Student: What is the target?

Tutor: A site-specific integrase from Streptomyces, possibly just one domain of it. The site is a mostly helical surface with adjoining loops.

Student: Here is the target sequence: MWHAFIFRGPRRGEMCALSWPEVSLTGSWFRISAQIVEIAYRQYDEAPKQDSVRTVTLDSQTNTLWARWRVTQASEHEQWSGERAWVESNRVWTHEDGEPLHPDWISRRFNRLVELSGLPPIRLHDTRHLSATLALLGKADIKVVQERLGHSSRQITSDTYTSVLPQLMTAEAESTIAVVPRSRKQDPGQGEPSKLEDQGDAPESGPDVDDDGPDEGIRAAA

And the starting minibinder, our first parent: GEEEIIAILRIAARIAAESGDRLLYKILVLVVIQAIEDFLDDNPDDDDDDRDRRRRRRFRRRR

In silico complex, binder last:
Amino acid sequence: MWHAFIFRGPRRGEMCALSWPEVSLTGSWFRISAQIVEIAYRQYDEAPKQDSVRTVTLDSQTNTLWARWRVTQASEHEQWSGERAWVESNRVWTHEDGEPLHPDWISRRFNRLVELSGLPPIRLHDTRHLSATLALLGKADIKVVQERLGHSSRQITSDTYTSVLPQLMTAEAESTIAVVPRSRKQDPGQGEPSKLEDQGDAPESGPDVDDDGPDEGIRAAA
Amino acid sequence: GEEEIIAILRIAARIAAESGDRLLYKILVLVVIQAIEDFLDDNPDDDDDDRDRRRRRRFRRRR
Repeated sequence: MWHAFIFRGPRRGEMCALSWPEVSLTGSWFRISAQIVEIAYRQYDEAPKQDSVRTVTLDSQTNTLWARWRVTQASEHEQWSGERAWVESNRVWTHEDGEPLHPDWISRRFNRLVELSGLPPIRLHDTRHLSATLALLGKADIKVVQERLGHSSRQITSDTYTSVLPQLMTAEAESTIAVVPRSRKQDPGQGEPSKLEDQGDAPESGPDVDDDGPDEGIRAAA
Repeated sequence: GEEEIIAILRIAARIAAESGDRLLYKILVLVVIQAIEDFLDDNPDDDDDDRDRRRRRRFRRRR
């Protein structure tokens, strides 16, 4: 469960509402089509926030973890059905007796894990920003990230892109220069390394900063 | 072991917190949390939430 929050970035209520018919472990995806919302300690099924019905791809590691969880849940179902105590819901995320996880329980469990870490607390909601940050640092297309997080995530995606832009600038610079041959010898044949012609294509200008384009306006007489 | 990995990751996260790198800190906290959950999955006797949930479940069944 936590692995998916970190790397796929669903909302707490979206994970609580997820049912097995909406998951394909063989296709490596799950569909977000509903969320659990708590109002005055009552729980309601609602559409995802701001019409964000979407399909999310599972990476191979998350898929493996979910497959293992399904096996564990099936074992728990067998144990609890023998005592007529299993709660039937078809939900992916349940307690050992089949009771669906509540959004408050997810938040309390997260906070307990943070406490056990001995580290200053972070919020579960921060996982959506972090999953976007990780994706962008991994060179994912911003539109792909936005689609994964849902259409209402435009501000989160934009804010995340701005915050990681400095780290991406170095990678972009190296990628740009990599498409242009740098160590090129004009020797068409392997057998003639002694070309003495001074083509002058030594890429030479030292690592000086190209400080300035011409600042002049385009008042060209063209 | 898992406990040694958790300890190393906690140290890295504290260093990130002290350096003021908030993004790196948040990433490392989440890595530590996942490692702790993996440890609790492998060592269920150390998971106190299971005891509290069983107590609440028993009261829930009587409603």

Tutor: Every structure and binding outcome we discuss comes from computation, with nothing measured.

Student: The first step changes the binder's valine 32 to phenylalanine and leucine 40 to glutamine. What happens?

Tutor: Predicted binding is greatly reduced, and no reliable pose emerges. In the parent, Val32 on the second helix rests against the target's Ser117 and Leu119, while Leu40 only grazes the surface. A bulky ring may not fit there, though either replacement could be responsible.

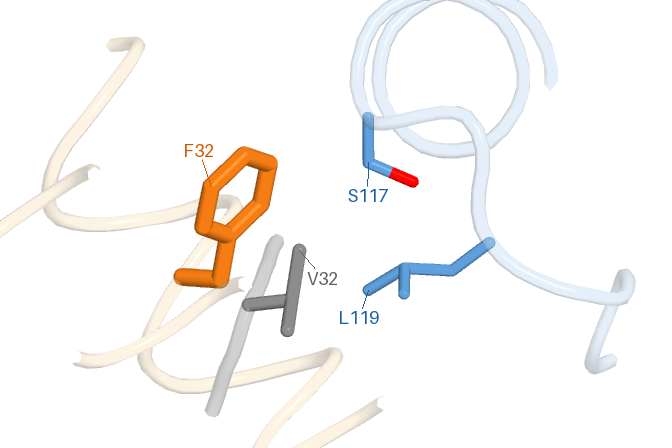
Valine 32 to phenylalanine near the target's Ser117 and Leu119, with the old side chain gray, the new one orange and target residues blue. In every panel, a dashed line is a polar contact in that particular model; the discussion ignores those that don't recur across predictions.

Student: What about tyrosine 25 to arginine with valine 29 to alanine?

Tutor: Predicted affinity decreases sharply, leaving the placement uncertain. On the same helix, Tyr25 hydrogen-bonds to the backbone of the target's Pro120, and Val29 touches its Leu119 and Ile122. Losing a ring and shrinking a nonpolar side chain probably loosens the hold on this loop.

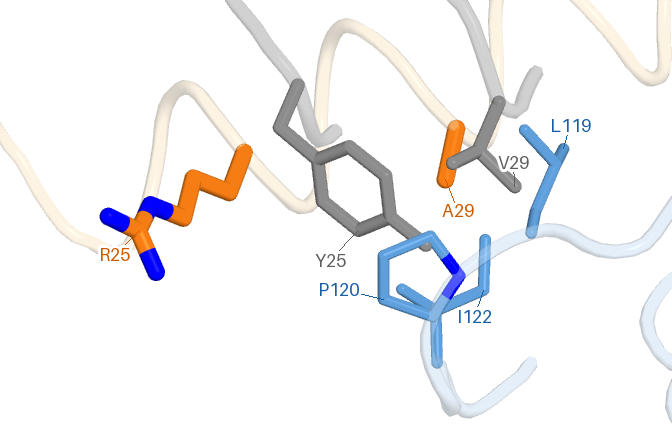
Tyrosine 25 to arginine and valine 29 to alanine, by the target's Leu119, Pro120 and Ile122.

Student: And alanine 13 to lysine plus isoleucine 33 to methionine?

Tutor: Predicted binding is much reduced, with no dependable pose. Ala13, on the first helix, meets the target's Leu119, and Ile33 sits against its Phe110, Leu113 and Val114. Lysine brings charge to a greasy contact, and flexible methionine may fit less snugly than branched isoleucine.

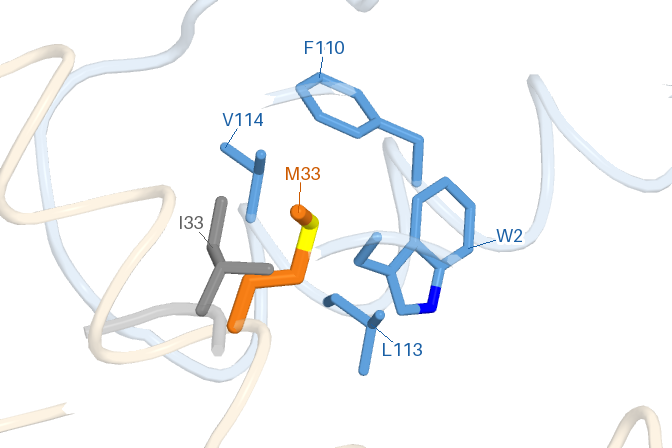
Isoleucine 33 to methionine among the target's Trp2, Phe110, Leu113 and Val114.

Student: Suppose we change tyrosine 25 to phenylalanine and arginine 60 to valine.

Tutor: There is a large decrease in predicted affinity, and the pose is unresolved. Phenylalanine lacks the hydroxyl that bonds to the target's Pro120, and valine cannot make the tail's salt bridges to the target's Asp97 and Glu99. Arginine at 25 also fared poorly, hinting that both ring and hydroxyl matter.

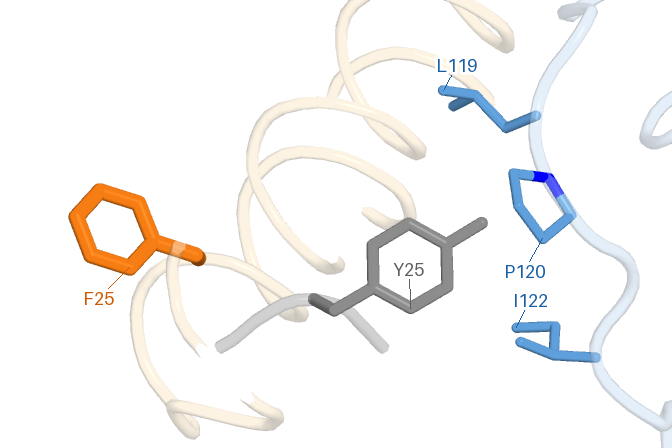
Tyrosine 25 to phenylalanine, overlaid on the parent's pose near the target's Leu119, Pro120 and Ile122.

Student: How about isoleucine 36 to glutamate, arginine 54 to leucine and arginine 60 to lysine?

Tutor: Predicted binding is strongly reduced, without a trustworthy pose. Ile36 lies against the target's Leu116 and Ser117, where a charge may be costly to bury. Arg54, on the third helix, only brushes the target's Glu96, and lysine keeps the charge at 60, so I suspect position 36 most.

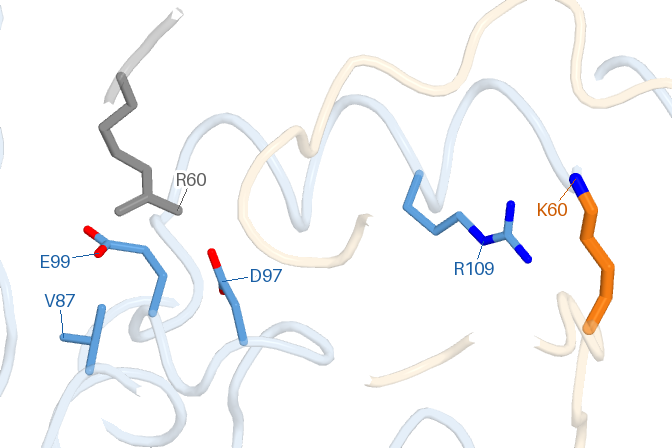
Arginine 60 to lysine, overlaid on the parent's pose near the target's Asp97 and Glu99.

Student: Then lysine 26 to arginine with isoleucine 36 to lysine?

Tutor: Predicted affinity decreases steeply, and no clear pose forms. Lys26 only skims the target's Ile122, Asp126 and Leu130. Position 36 has now fared badly with either charge, suggesting a need for nonpolar contact, though neither replacement was made alone.

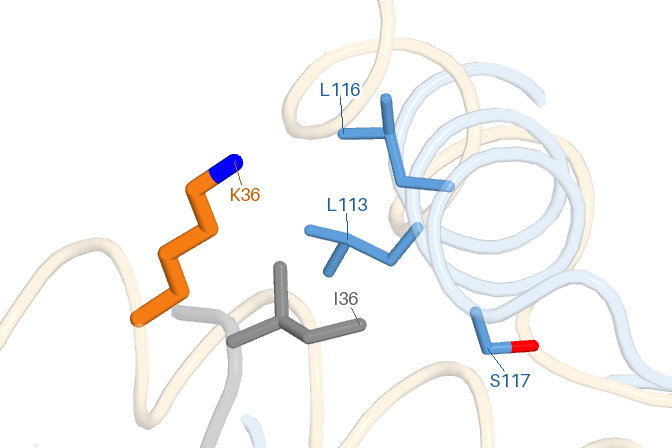
Isoleucine 36 to lysine, overlaid on the parent's pose beside the target's Leu113, Leu116 and Ser117.

Student: What comes of arginine 10 to lysine and aspartate 49 to leucine?

Tutor: Predicted binding is improved, making this the new parent. Lys10 still touches the target's Ser117 but lacks arginine's hydrogen bond to its backbone. Position 49, on the third helix, stays marginal near the target's Arg112. Elsewhere, Ile33 gains the target's Trp2, while Val32 leaves Ser117 and Arg60 loses both salt bridges, so those bridges seem dispensable. These contacts don't clearly explain the gain.

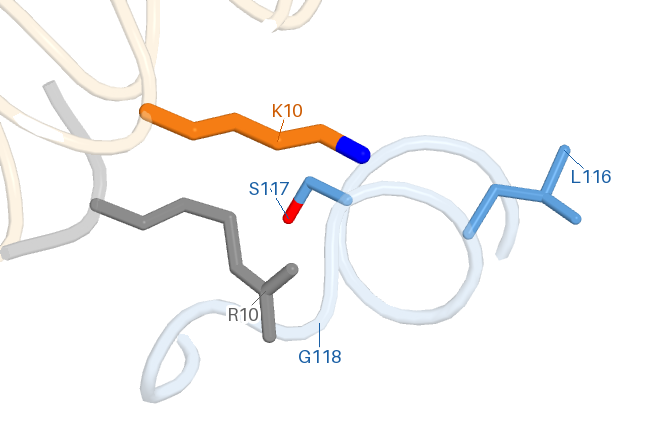
Arginine 10 to lysine beside the target's Leu116, Ser117 and Gly118.

Student: Now lysine 26 to tyrosine, isoleucine 27 to phenylalanine and glutamate 37 to isoleucine?

Tutor: Predicted binding is heavily reduced, and the binder has no convincing placement. In the parent, Lys26 and Ile27 both touch the target's Leu130, where two rings might crowd. Glu37 forms a salt bridge with the target's Arg109, which isoleucine cannot do.

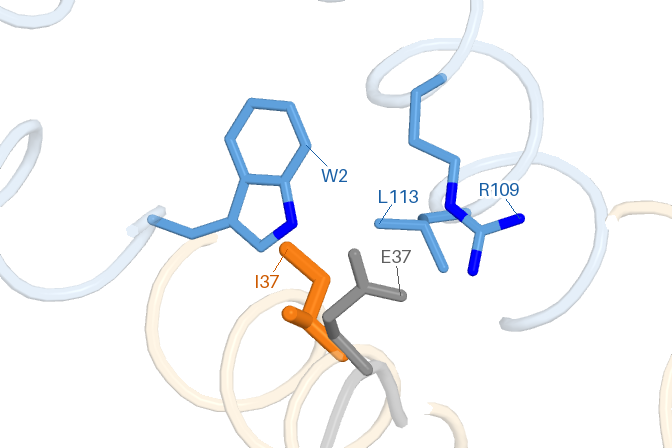
Glutamate 37 to isoleucine, overlaid on the parent's pose near the target's Trp2, Arg109 and Leu113.

Student: And leucine 30 to phenylalanine with arginine 51 to glutamine?

Tutor: Predicted affinity increases, and both replacements carry forward. Leu30, midway along the second helix, touches the target's Ile6, Phe110 and Ile122. As the pose shifts, Phe30 keeps those and adds Trp2, Leu124 and Thr127. Position 51 has no lasting contact before or after, so the likely explanation is that the ring fills this hydrophobic pocket more fully.

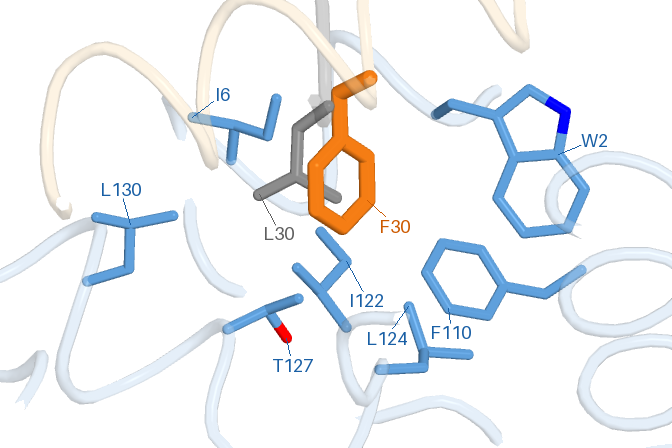
Leucine 30 to phenylalanine among the target's Trp2, Ile6, Phe110, Ile122, Leu124 and Thr127.

Student: What if we change phenylalanine 30 to isoleucine and glutamine 34 to glutamate?

Tutor: Predicted affinity decreases drastically, with no credible pose. Isoleucine is smaller and branches nearer the backbone than leucine or phenylalanine, so it may reach the pocket poorly. Glutamate also adds a charge where Gln34 lies against the target's Trp2.

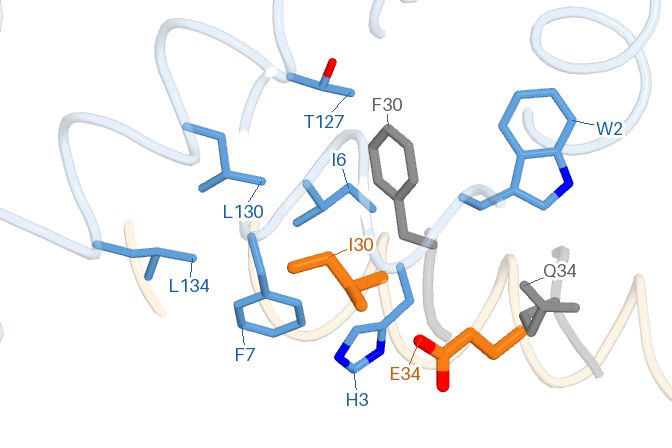
Phenylalanine 30 to isoleucine and glutamine 34 to glutamate, near the target's Trp2, His3 and Ile6.

Student: How does lysine 26 to arginine do alongside arginine 62 to isoleucine?

Tutor: Predicted binding is far reduced, and the pose is again uncertain. Lys26 now rests on the target's Ile122 and Leu130, while Arg62 in the tail makes no stable contact. Both steps with Arg26 fare badly, so its broad charged tip may suit this spot poorly.

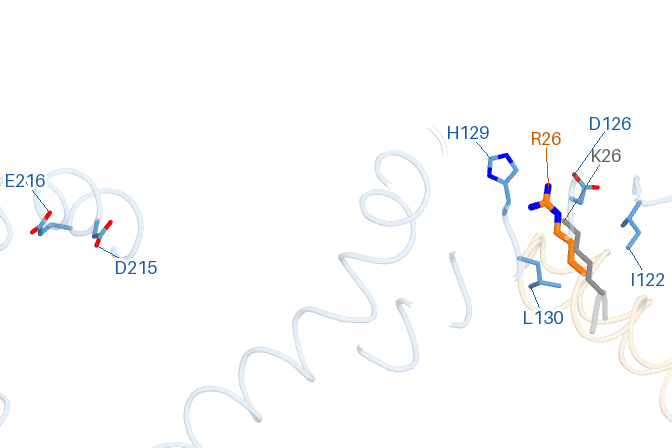
Lysine 26 to arginine near the target's Ile122, Asp126 and Leu130.

Student: Take leucine 23 to arginine, lysine 26 to glutamate and glutamine 34 to isoleucine.

Tutor: Predicted binding is reduced. In a shifted pose, position 23 trades the target's Leu130 and Leu134 for Thr133 and a hydrogen bond to Ser163. Glu26 keeps lysine's contacts but sits near the target's Asp126, probably repelling it. Ile34 hardly reaches the target's Trp2, and Phe30 and Ile33 lose that contact.

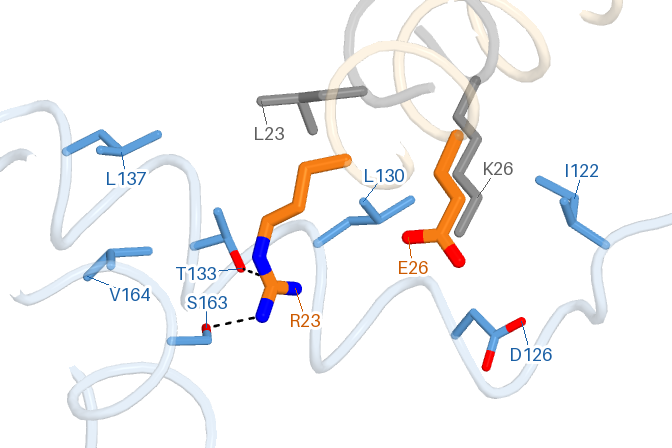
Leucine 23 to arginine and lysine 26 to glutamate, near the target's Asp126, Leu130, Thr133 and Ser163.

Student: And leucine 23 to isoleucine with arginine 63 to glutamine?

Tutor: Predicted binding is essentially unchanged, so the parent stays. The pose shifts, and Ile23 meets the target's Thr133 instead of Leu130 and Leu134. The tail loses a faint contact with the target's Glu83 and Arg57's salt bridge to Glu96. Both regions seem forgiving here.

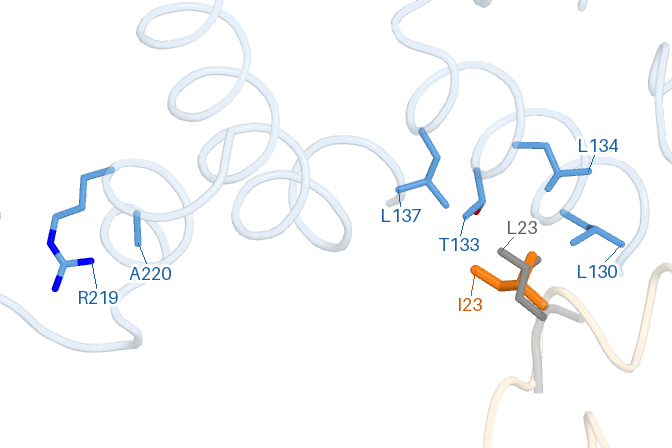
Leucine 23 to isoleucine near the target's Leu130, Thr133 and Leu134.

Student: What about isoleucine 36 to valine, arginine 60 to lysine and arginine 63 to glycine?

Tutor: A large decrease in predicted affinity follows, with no settled pose. The two tail arginines contribute little contact in the parent, whereas Ile36 spans the target's Leu113, Leu116 and Ser117. Since valine also fares badly, position 36 may need isoleucine's size as well as its nonpolar character.

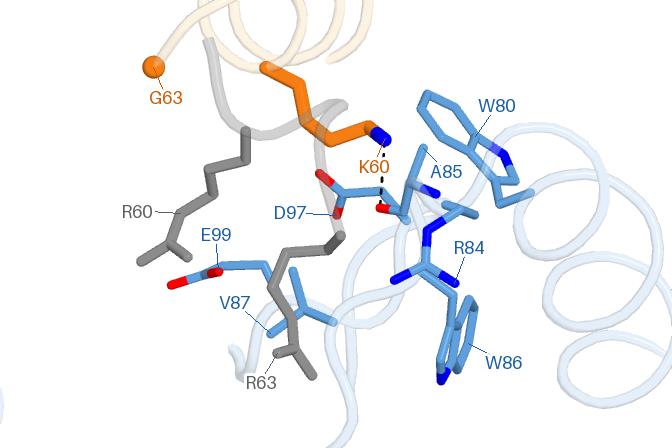
Arginine 60 to lysine and arginine 63 to glycine, near the target's Trp80, Asp97 and Glu99.

Student: Then arginine 14 to glycine, leucine 23 to valine and lysine 26 to histidine?

Tutor: Predicted binding is about unchanged, and we keep the parent. Gly14 loses the hydrogen bond to the target's Gly118 backbone and most contact with Leu119, so that bond appears optional. Val23 retains the target's Leu134, and His26 preserves lysine's contacts with Ile122 and Leu130.

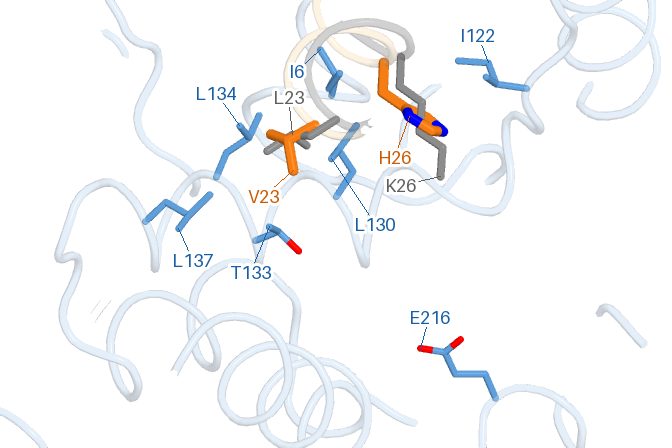
Leucine 23 to valine and lysine 26 to histidine, near the target's Ile122, Leu130 and Leu134.

Student: And isoleucine 11 to arginine, aspartate 50 to arginine and aspartate 52 to tyrosine?

Tutor: Predicted affinity increases, giving a new parent. None of these positions, on the first and third helices, touches the target consistently before or after. The pose shifts, and Lys10, Leu23 and Leu49 each lose a packing contact. The contacts leave the gain unexplained, though an effect on the binder's own fold is possible.

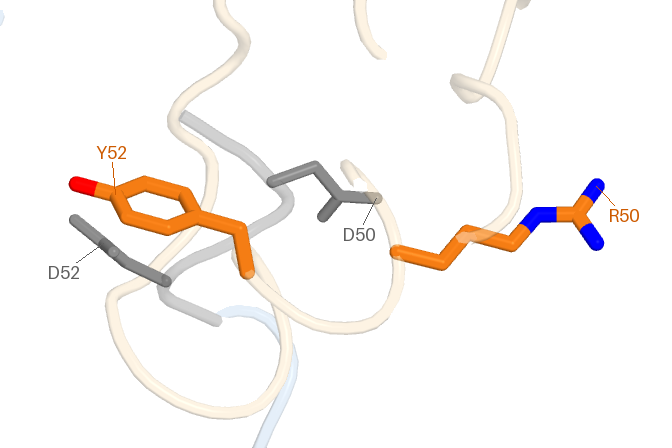
Aspartate 50 to arginine and aspartate 52 to tyrosine, with the earlier binder overlaid on the new pose and no target residue close enough to draw.

Student: Which design is best overall?

Tutor: That one, with predicted binding greatly improved over the start and a confidently modelled interface. It carries Lys10, Arg11, Phe30, Leu49, Arg50, Gln51 and Tyr52: GEEEIIAILKRAARIAAESGDRLLYKILVFVVIQAIEDFLDDNPDDDDLRQYRRRRRRFRRRR

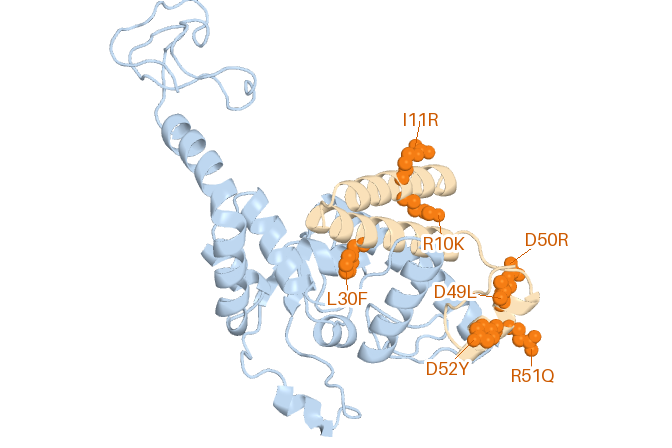
The final complex, with the target pale blue, the binder pale orange and side chains that differ from the start as orange spheres.

Student: So what does this target want from a binder?

Tutor: The predictions favor a second helix with a well-fitted hydrophobic face. Phe30 fills the pocket around the target's Trp2, Ile6 and Phe110, with Ile33 beside it. Val29, Val32 and Ile36, helped by Ala13, cover the target's stretch from Ser117 to Ile122.

Polar groups are favored where they have partners: Tyr25 with the backbone of the target's Pro120, Gln34 with the backbone of its first three residues, and Glu37 with its Trp2 and Arg109. Position 23 accepts several aliphatic side chains, and 26 accepts lysine or histidine.

Replacements always came in groups, so individual blame remains an inference. Still, the predictions argue against charge or a smaller side chain at 36, arginine or glutamate at 26, a ring at 32, isoleucine at 30, and giving up Tyr25 or Glu37.